Nanobody Substitutions at a Helix and Loop of Phosphoenolpyruvate–Glycerone Phosphotransferase

A phenylalanine near the end of a helix, just before a threonine-glycine-alanine loop, marks this site on bacterial phosphoenolpyruvate–glycerone phosphotransferase. The binder is a 118-residue nanobody, and both chains are numbered sequentially as shown. All structures and binding outcomes here come from computation, not measurement.

Target sequence: MFKKENSYSKIKKIMKSIVKELEEKRDYLNRLDGEIGDGDHGRTITNAFKKAQEVLLESESGREDEARLSCENADLGTLLKGIGRTIAFSTGAAAGPLYGTAFIEAGKATEGKEELQLEDWAKLTEAAEAGIIKRGRGKVGEKTMLDTLHPMVEALKEMLAQNKPLKEALRRAKEAAREGMESTREMVSKRGRSSRLGERTKGHIDPGAASTYYIIEAIIGTCLQIW

Starting nanobody: EVQLVESGGGLVQPGGSLRLSCTASGMISNLYIIGWYRQAPGNQRELAATIFSDGGTNYADSVKGRFTISRDKNTVYLQMNSLKPEDTAVYYCHLEQLISFFDPEDYWGQGTQVTVSS

Modelled complex:
Amino acid sequence: MFKKENSYSKIKKIMKSIVKELEEKRDYLNRLDGEIGDGDHGRTITNAFKKAQEVLLESESGREDEARLSCENADLGTLLKGIGRTIAFSTGAAAGPLYGTAFIEAGKATEGKEELQLEDWAKLTEAAEAGIIKRGRGKVGEKTMLDTLHPMVEALKEMLAQNKPLKEALRRAKEAAREGMESTREMVSKRGRSSRLGERTKGHIDPGAASTYYIIEAIIGTCLQIW
Amino acid sequence: EVQLVESGGGLVQPGGSLRLSCTASGMISNLYIIGWYRQAPGNQRELAATIFSDGGTNYADSVKGRFTISRDKNTVYLQMNSLKPEDTAVYYCHLEQLISFFDPEDYWGQGTQVTVSS
């Protein structure tokens, strides 16, 4: 018998994978941040996603208040928005609101969806990017999380235009994100806390670009396994 | 059904200090942002300082270094030092909280007047 997996079950697996990946990379992300910042990016982002996971699990059955939804019955878009809100509330560091916005915009782009086709992936990732640009007022090439995200968005759009199979497109998107993260090594920071360091930021991968890649890697890797 | 009770406003000379307090009562989640917004006559309400449930703080550039937000149990404090006439405003306590995954709430205090004049 084929078991139909609902949005809540899929999101639980994705969040578990994200938290596991961020825990494994926490010290590395802290070291990247320590070269140009406070040295706490890994801890901050890991804790934000762990809190979102905790709230997600605590909300499985919903509330007895009739005005509230349970996570068990929520669609994908609603779950992504809730994750985004929880991340944004969990930390005062600037990366929290930016990741929160990305998930909220992805959730808006996937309202009513139970399954994601390649077109849906292109739309949700483009919406996440647009939200981060609007919130942070950054540009690609300024040594930020956008440098990881943008190449992935472009890869998905290209693969969609070529009618490539979804799994092939996701693998290409993951590789484009990795290339974007690595490209930040040669950039000079123009945004965020590190921007006042100028040329001293070259030679190091941006911690926000790296954490974005590890989150993308965890999401895509999980989707490729459970699909 | 959260209530926010503010105190500590008043009249002070430039260079002086005031300490605002805000006590929250009712159902307070473990995931919240609480702090202070201010509104000068003719202006939009703007952030002054907030503190997150994790202890992280955020300050407007105009008050950074002069204002300190802190929390002790259900009470949040705003220590305002080196006050300037441009700090004159009504200061509102604000709580934003996430009670459930789907149900963000926010609450405002009644406001307390801070006046900085010679």

Initially, the binder's Leu31 and Ile33 (CDR1) and Glu96 (CDR3) surround that phenylalanine, target Phe89. In CDR2, Phe52 and Asp54 meet the target loop at Thr91, while Phe101 and Phe102 of CDR3 lie against a largely nonpolar helical surface. Each variant is made from, and compared with, the best design so far, called the incumbent.

1. Gly56Thr is predicted to boost binding. Glycine at this CDR2 position makes no lasting contact, whereas threonine hydrogen-bonds to the backbone of target Gly92. A glycine leaves its backbone accessible, so a short hydroxyl-bearing side chain plausibly suits it. This variant becomes the incumbent.

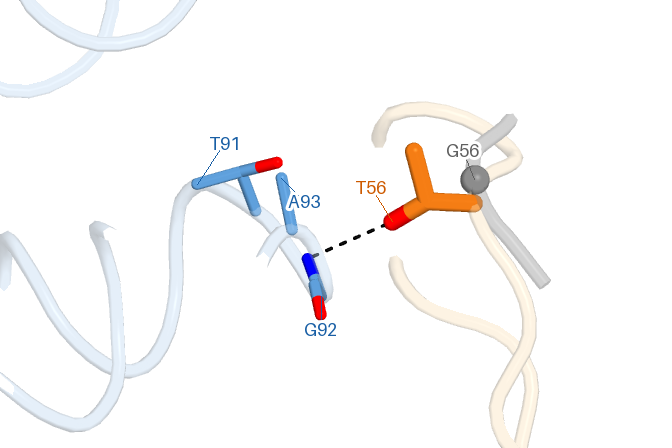
Gly56Thr beside target Thr91, Gly92 and Ala93, with the old side chain in gray, the new in orange and target residues in blue. Here and below, any dashes link polar atoms that lie close in one sampled model; only those that persist from model to model count as bonds in the text.

2. Phe101Leu leaves predicted binding essentially unchanged. Leucine keeps the ring's contacts with target Val55, Leu56, Cys71, Gly82 and Ile83 but loses Leu79, and binder Phe102 loses target Ser70. New backbone hydrogen bonds from position 101 to target Ser59 and Arg85 may compensate. The incumbent stays.

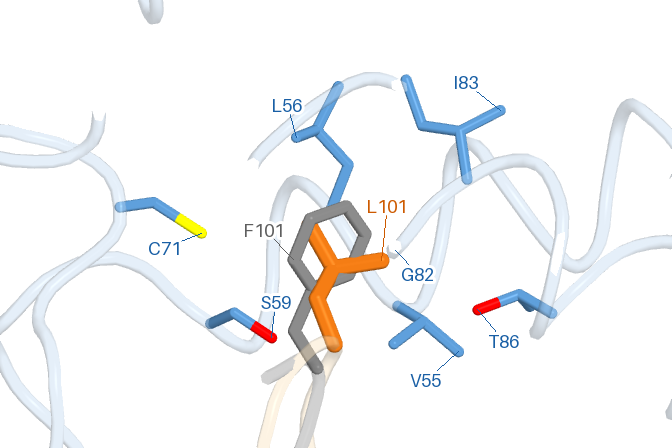
Phe101Leu among target Val55, Leu56, Ser59, Cys71, Gly82 and Ile83.

3. With Leu31Phe, the modelled interaction gets weaker. Leucine in CDR1 rests against target Lys51, Phe89 and Ser90; phenylalanine keeps Lys51 but trades the other two for Val55. The larger, rigid ring probably fits less well beside the end of the helix, and Leu31 is retained.

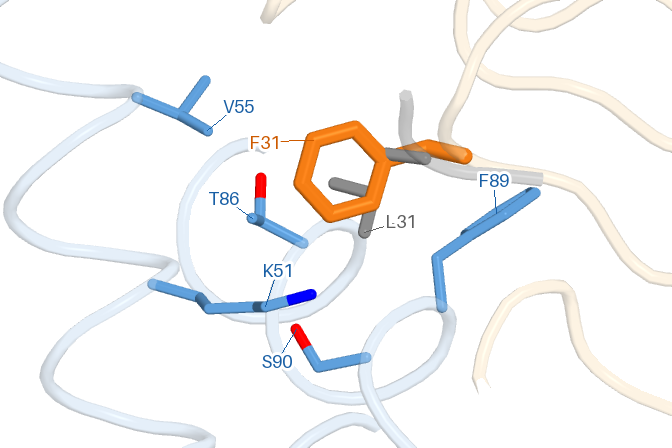
Leu31Phe with target Lys51, Val55, Phe89 and Ser90.

4. Phe52Asn is predicted to be harmful. The CDR2 ring covers target Phe89, Thr91 and Gly92, whereas asparagine only grazes these and Ala88. The hydrogen bond from binder Thr56 to Gly92 also disappears, suggesting that the ring both supplies a broad surface and steadies its neighbours. The incumbent stands.

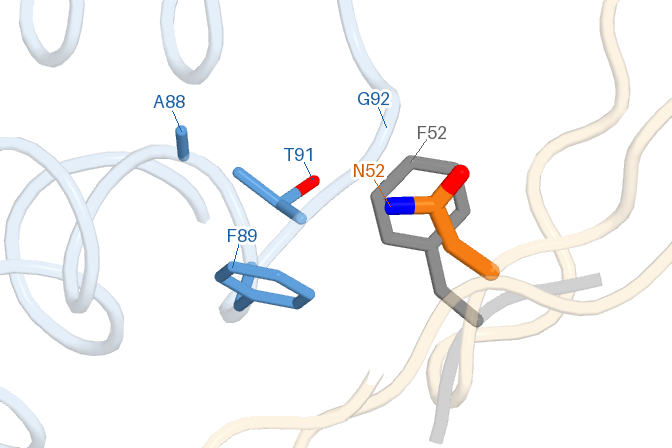
Phe52Asn with target Ala88, Phe89, Thr91 and Gly92.

5. Predicted binding is sharply reduced by Asp54Thr. In the incumbent, this CDR2 aspartate touches target Ser90 and Thr91 and hydrogen-bonds to the latter. The variant yields no reliable bound arrangement, so its contacts cannot be read. A neutral, branched side chain may be a poor replacement for the carboxylate, and Asp54 remains.

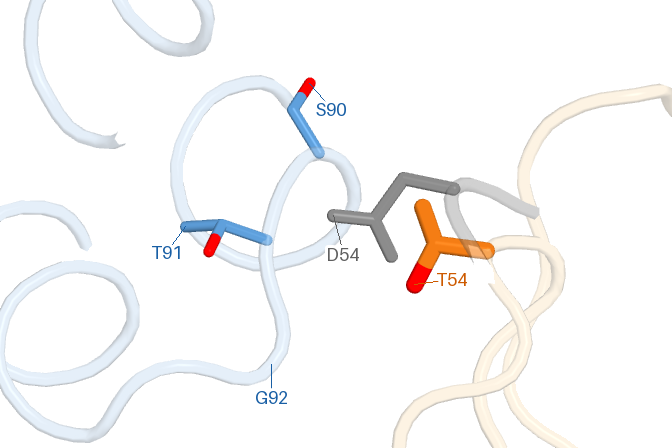
Asp54Thr near target Ser90, Thr91 and Gly92.

6. Phe102Leu is predicted to be harmless. Phenylalanine in CDR3 spreads over target Leu69, Ser70, Cys71, Ala74 and Thr78, with a backbone hydrogen bond to Arg85; leucine keeps only Leu69. Those extensive contacts apparently contribute little. With no gain, the incumbent is kept.

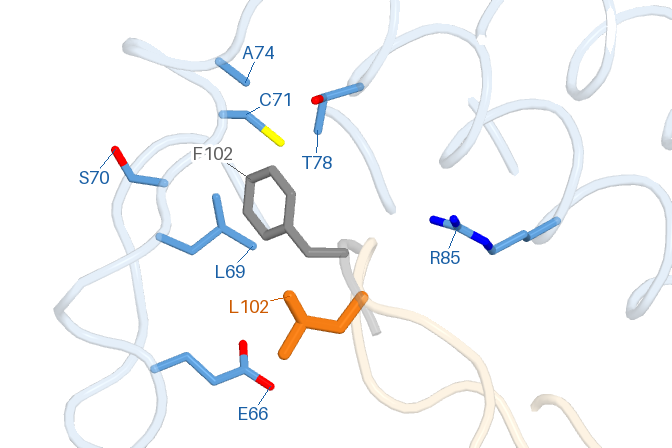
Phe102Leu with target Leu69, Ser70, Cys71, Ala74, Thr78 and Arg85.

7. For Thr56Gln + Glu96Tyr, predicted binding is weaker. Glutamine touches target Gly92 without threonine's backbone hydrogen bond, while tyrosine in CDR3 lies against target Phe89 as glutamate did. The missing bond is a possible cause, but the two substitutions cannot be separated here. Neither is kept.

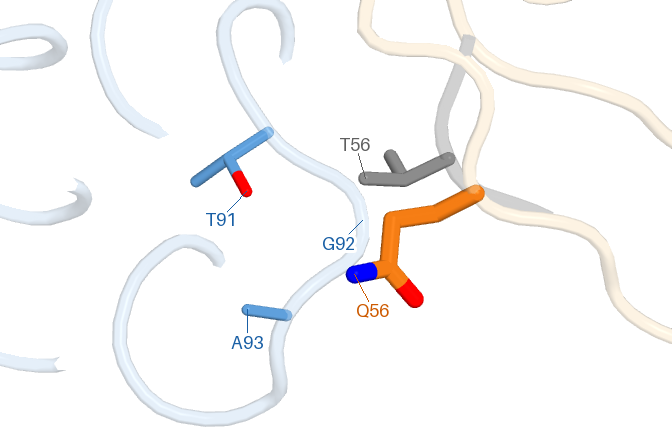
Thr56Gln beside target Thr91, Gly92 and Ala93.

8. Phe102Gly makes no appreciable difference to predicted binding. With the ring gone, this position merely brushes target Leu69 and Arg85. Nearby, binder Ser100 meets target Arg68, and binder Asp103 forms a salt bridge with Arg85. CDR3 seems able to make up the loss elsewhere, but the incumbent is not displaced.

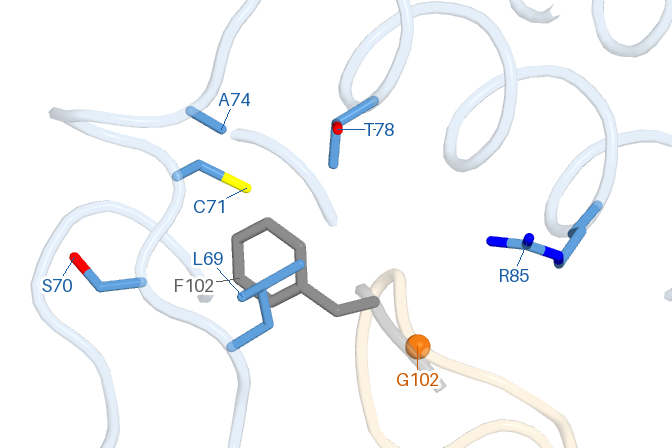
Phe102Gly with target Leu69, Ser70, Cys71, Ala74, Thr78 and Arg85.

9. Thr56Asn is predicted to diminish binding. Like glutamine, asparagine touches target Gly92 but lacks the hydrogen bond to its backbone. Amides can form such bonds, so the difficulty is probably geometric: threonine holds its hydroxyl closer to the main chain. Thr56 stays.

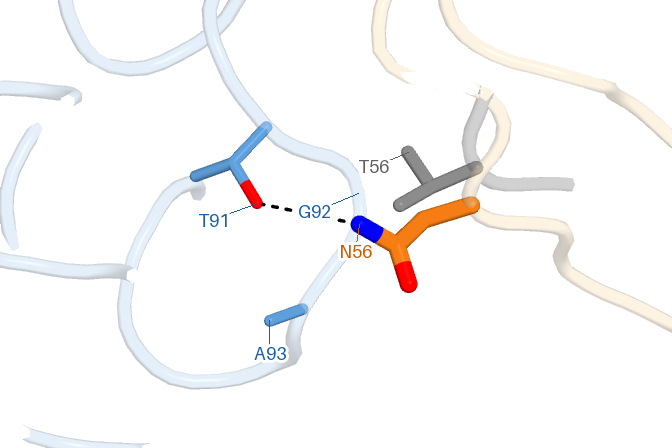
Thr56Asn beside target Thr91, Gly92 and Ala93.

10. Under Phe52Tyr + Phe101Leu, predicted binding is about unchanged. Tyrosine preserves the ring contacts with target Phe89, Thr91 and Gly92. Leucine retains target Val55, Leu56 and Gly82, loses Cys71, Leu79 and Ile83, and again bonds through its backbone to Ser59 and Arg85. Since Phe101Leu was neutral alone, the added hydroxyl at 52 appears tolerated. The pair is not adopted.

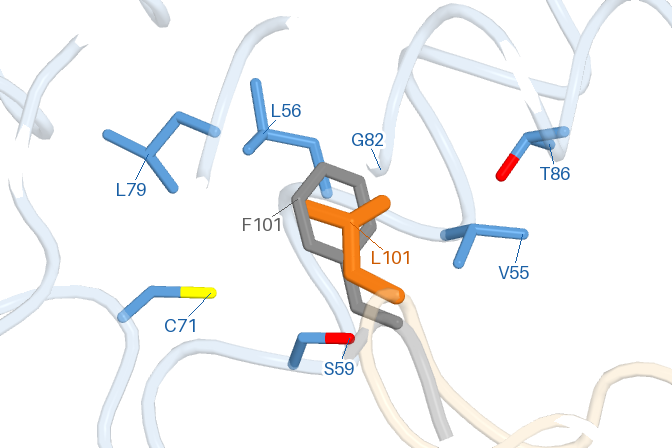
Phe101Leu among target Val55, Leu56, Ser59, Cys71, Leu79 and Gly82.

11. Asp54Arg + Leu98Asn makes the modelled interaction much weaker. No dependable complex emerges to compare with the incumbent, where Asp54 bonds to target Thr91 and Leu98 of CDR3 touches target Thr86. One substitution reverses a charge and the other removes nonpolar surface. The first echoes variant 5 in losing the carboxylate, but either could be responsible, and both are discarded.

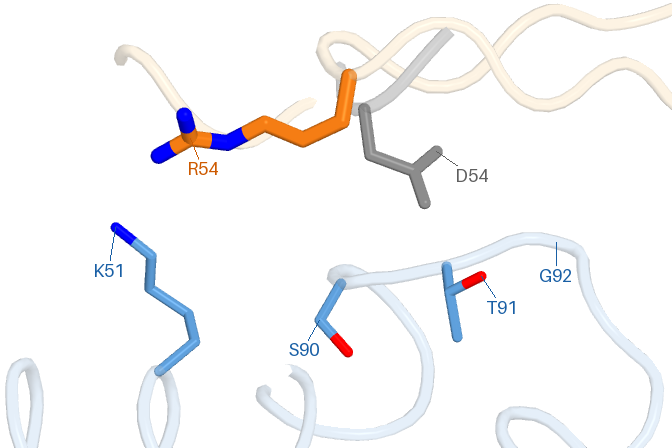
Asp54Arg, laid onto the earlier design's pose, near target Lys51, Ser90, Thr91 and Gly92.

12. Asp54Glu is predicted to be harmless. Glutamate keeps aspartate's contacts with target Ser90 and Thr91, including the hydrogen bond, which supports the idea that the carboxylate matters more than its reach. Binder Leu31 loses Ser90 and Thr56 loses its bond to target Gly92, so that bond is not indispensable in every setting. The incumbent holds.

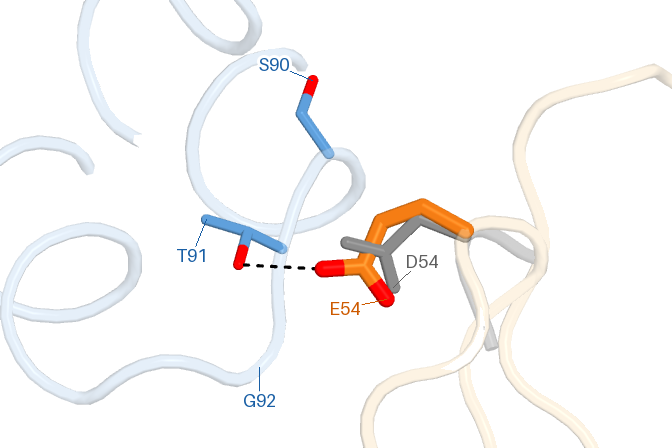
Asp54Glu near target Ser90, Thr91 and Gly92.

13. With Asn30Arg + Phe52Tyr, predicted binding is improved. Asparagine in CDR1 has no stable partner, whereas the long, positive arginine forms salt bridges with target Glu54 and Glu58. Tyrosine stays against target Thr91 and Gly92 but leaves Phe89, and binder Leu31 loses Ser90. Charge pairing is a plausible explanation, but Arg30 is never tested alone, so the gain belongs to the pair. Both enter the new incumbent.

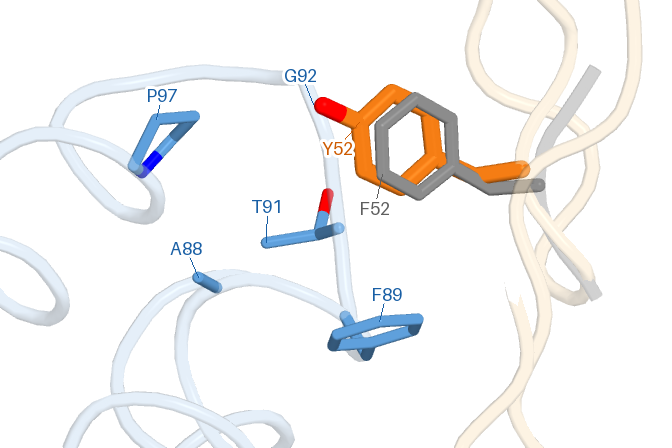
Phe52Tyr with target Ala88, Phe89, Thr91, Gly92 and Pro97.

14. Pro104Val is predicted to be helpful. In the incumbent, this CDR3 proline touches target Phe89; valine touches both Phe89 and Arg85. The backbone hydrogen bond to Arg85 passes from binder Phe102 to Phe101, and binder Asn58 gains one to the backbone of target Gly92. Releasing proline's constraint while keeping a compact nonpolar group may let the interface settle. Val104 is carried forward.

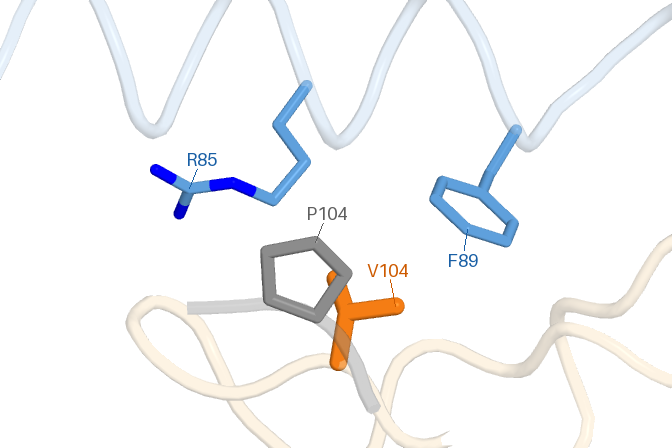
Pro104Val against target Arg85 and Phe89.

15. After Phe101Ala, predicted binding is effectively unchanged. Alanine gives up the ring's contacts with target Val55, Leu56, Cys71, Leu79, Gly82 and Ile83, while its backbone keeps the hydrogen bond to Arg85 and adds one to Ser59. The contacts do not fully explain why so large a loss costs so little. The incumbent keeps Phe101.

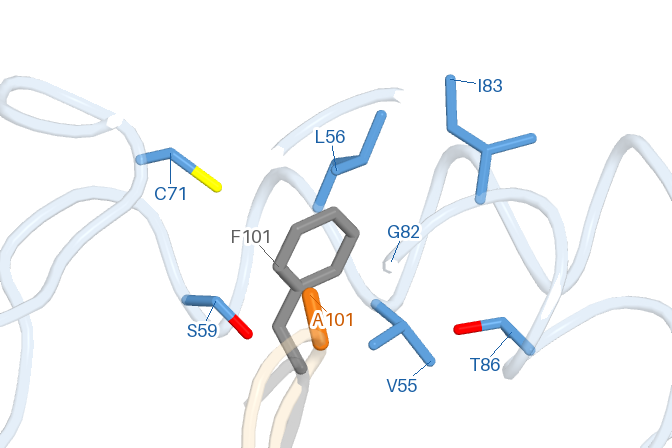
Phe101Ala among target Val55, Leu56, Ser59, Cys71, Gly82 and Ile83.

16. Tyr52Thr is predicted to diminish binding. Threonine still touches target Thr91 and Gly92, but binder Thr56 loses its bond to Gly92, as it did with asparagine at 52. New contacts from binder Leu31 to target Phe89, Ser53 to the Phe89 backbone and Asp54 to target Ser90 do not compensate. A broad ring again seems preferable, and Tyr52 is retained.

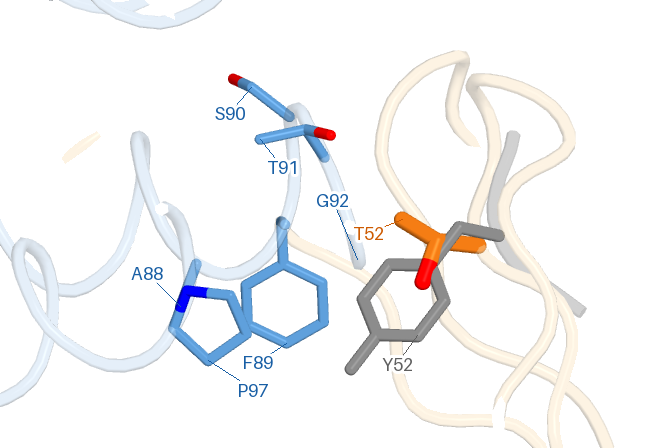
Tyr52Thr with target Ala88, Phe89, Ser90, Thr91, Gly92 and Pro97.

The best design overall is variant 14, carrying Asn30Arg + Phe52Tyr + Gly56Thr + Pro104Val. Its predicted binding is much stronger than that of the starting nanobody, and its interface is modelled with confidence.

Final nanobody: EVQLVESGGGLVQPGGSLRLSCTASGMISRLYIIGWYRQAPGNQRELAATIYSDGTTNYADSVKGRFTISRDKNTVYLQMNSLKPEDTAVYYCHLEQLISFFDVEDYWGQGTQVTVSS

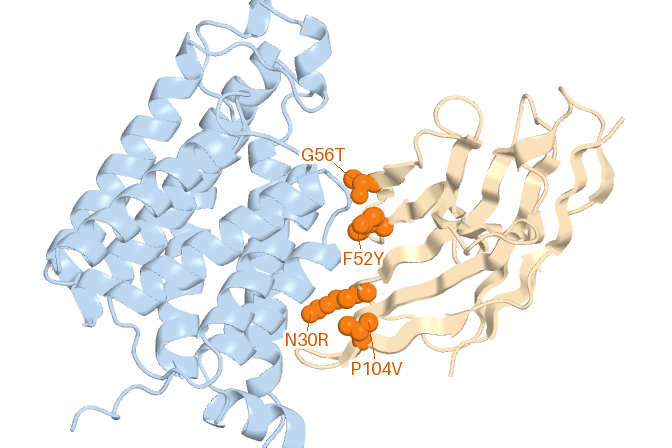
The whole final complex, with the target in pale blue, the binder in pale orange and side chains that differ from the start as orange spheres.

The predictions favor a binder that holds the target from Phe89 through Gly92. In CDR2, they call for an aromatic ring at 52, a carboxylate at 54 to bond with target Thr91, and threonine at 56 facing the Gly92 backbone, which binder Asn58 also reaches. Beside target Arg85 and Phe89, they prefer valine to proline at binder position 104. Binder Ile33, Glu96 and Leu98 also adjoin Phe89, though none is tested alone. Arginine at 30, paired with target Glu58 in the final model, is favored in combination with Tyr52.

The same predictions argue against small polar residues at binder position 52, threonine at 54, asparagine at 56 and phenylalanine in place of Leu31; arginine at 54 and glutamine at 56 are suspect from paired substitutions only. The rings at 101 and 102 cover much of the target's helical surface, yet either can be removed with little predicted cost, so effort appears better spent around Phe89 and the loop that follows it.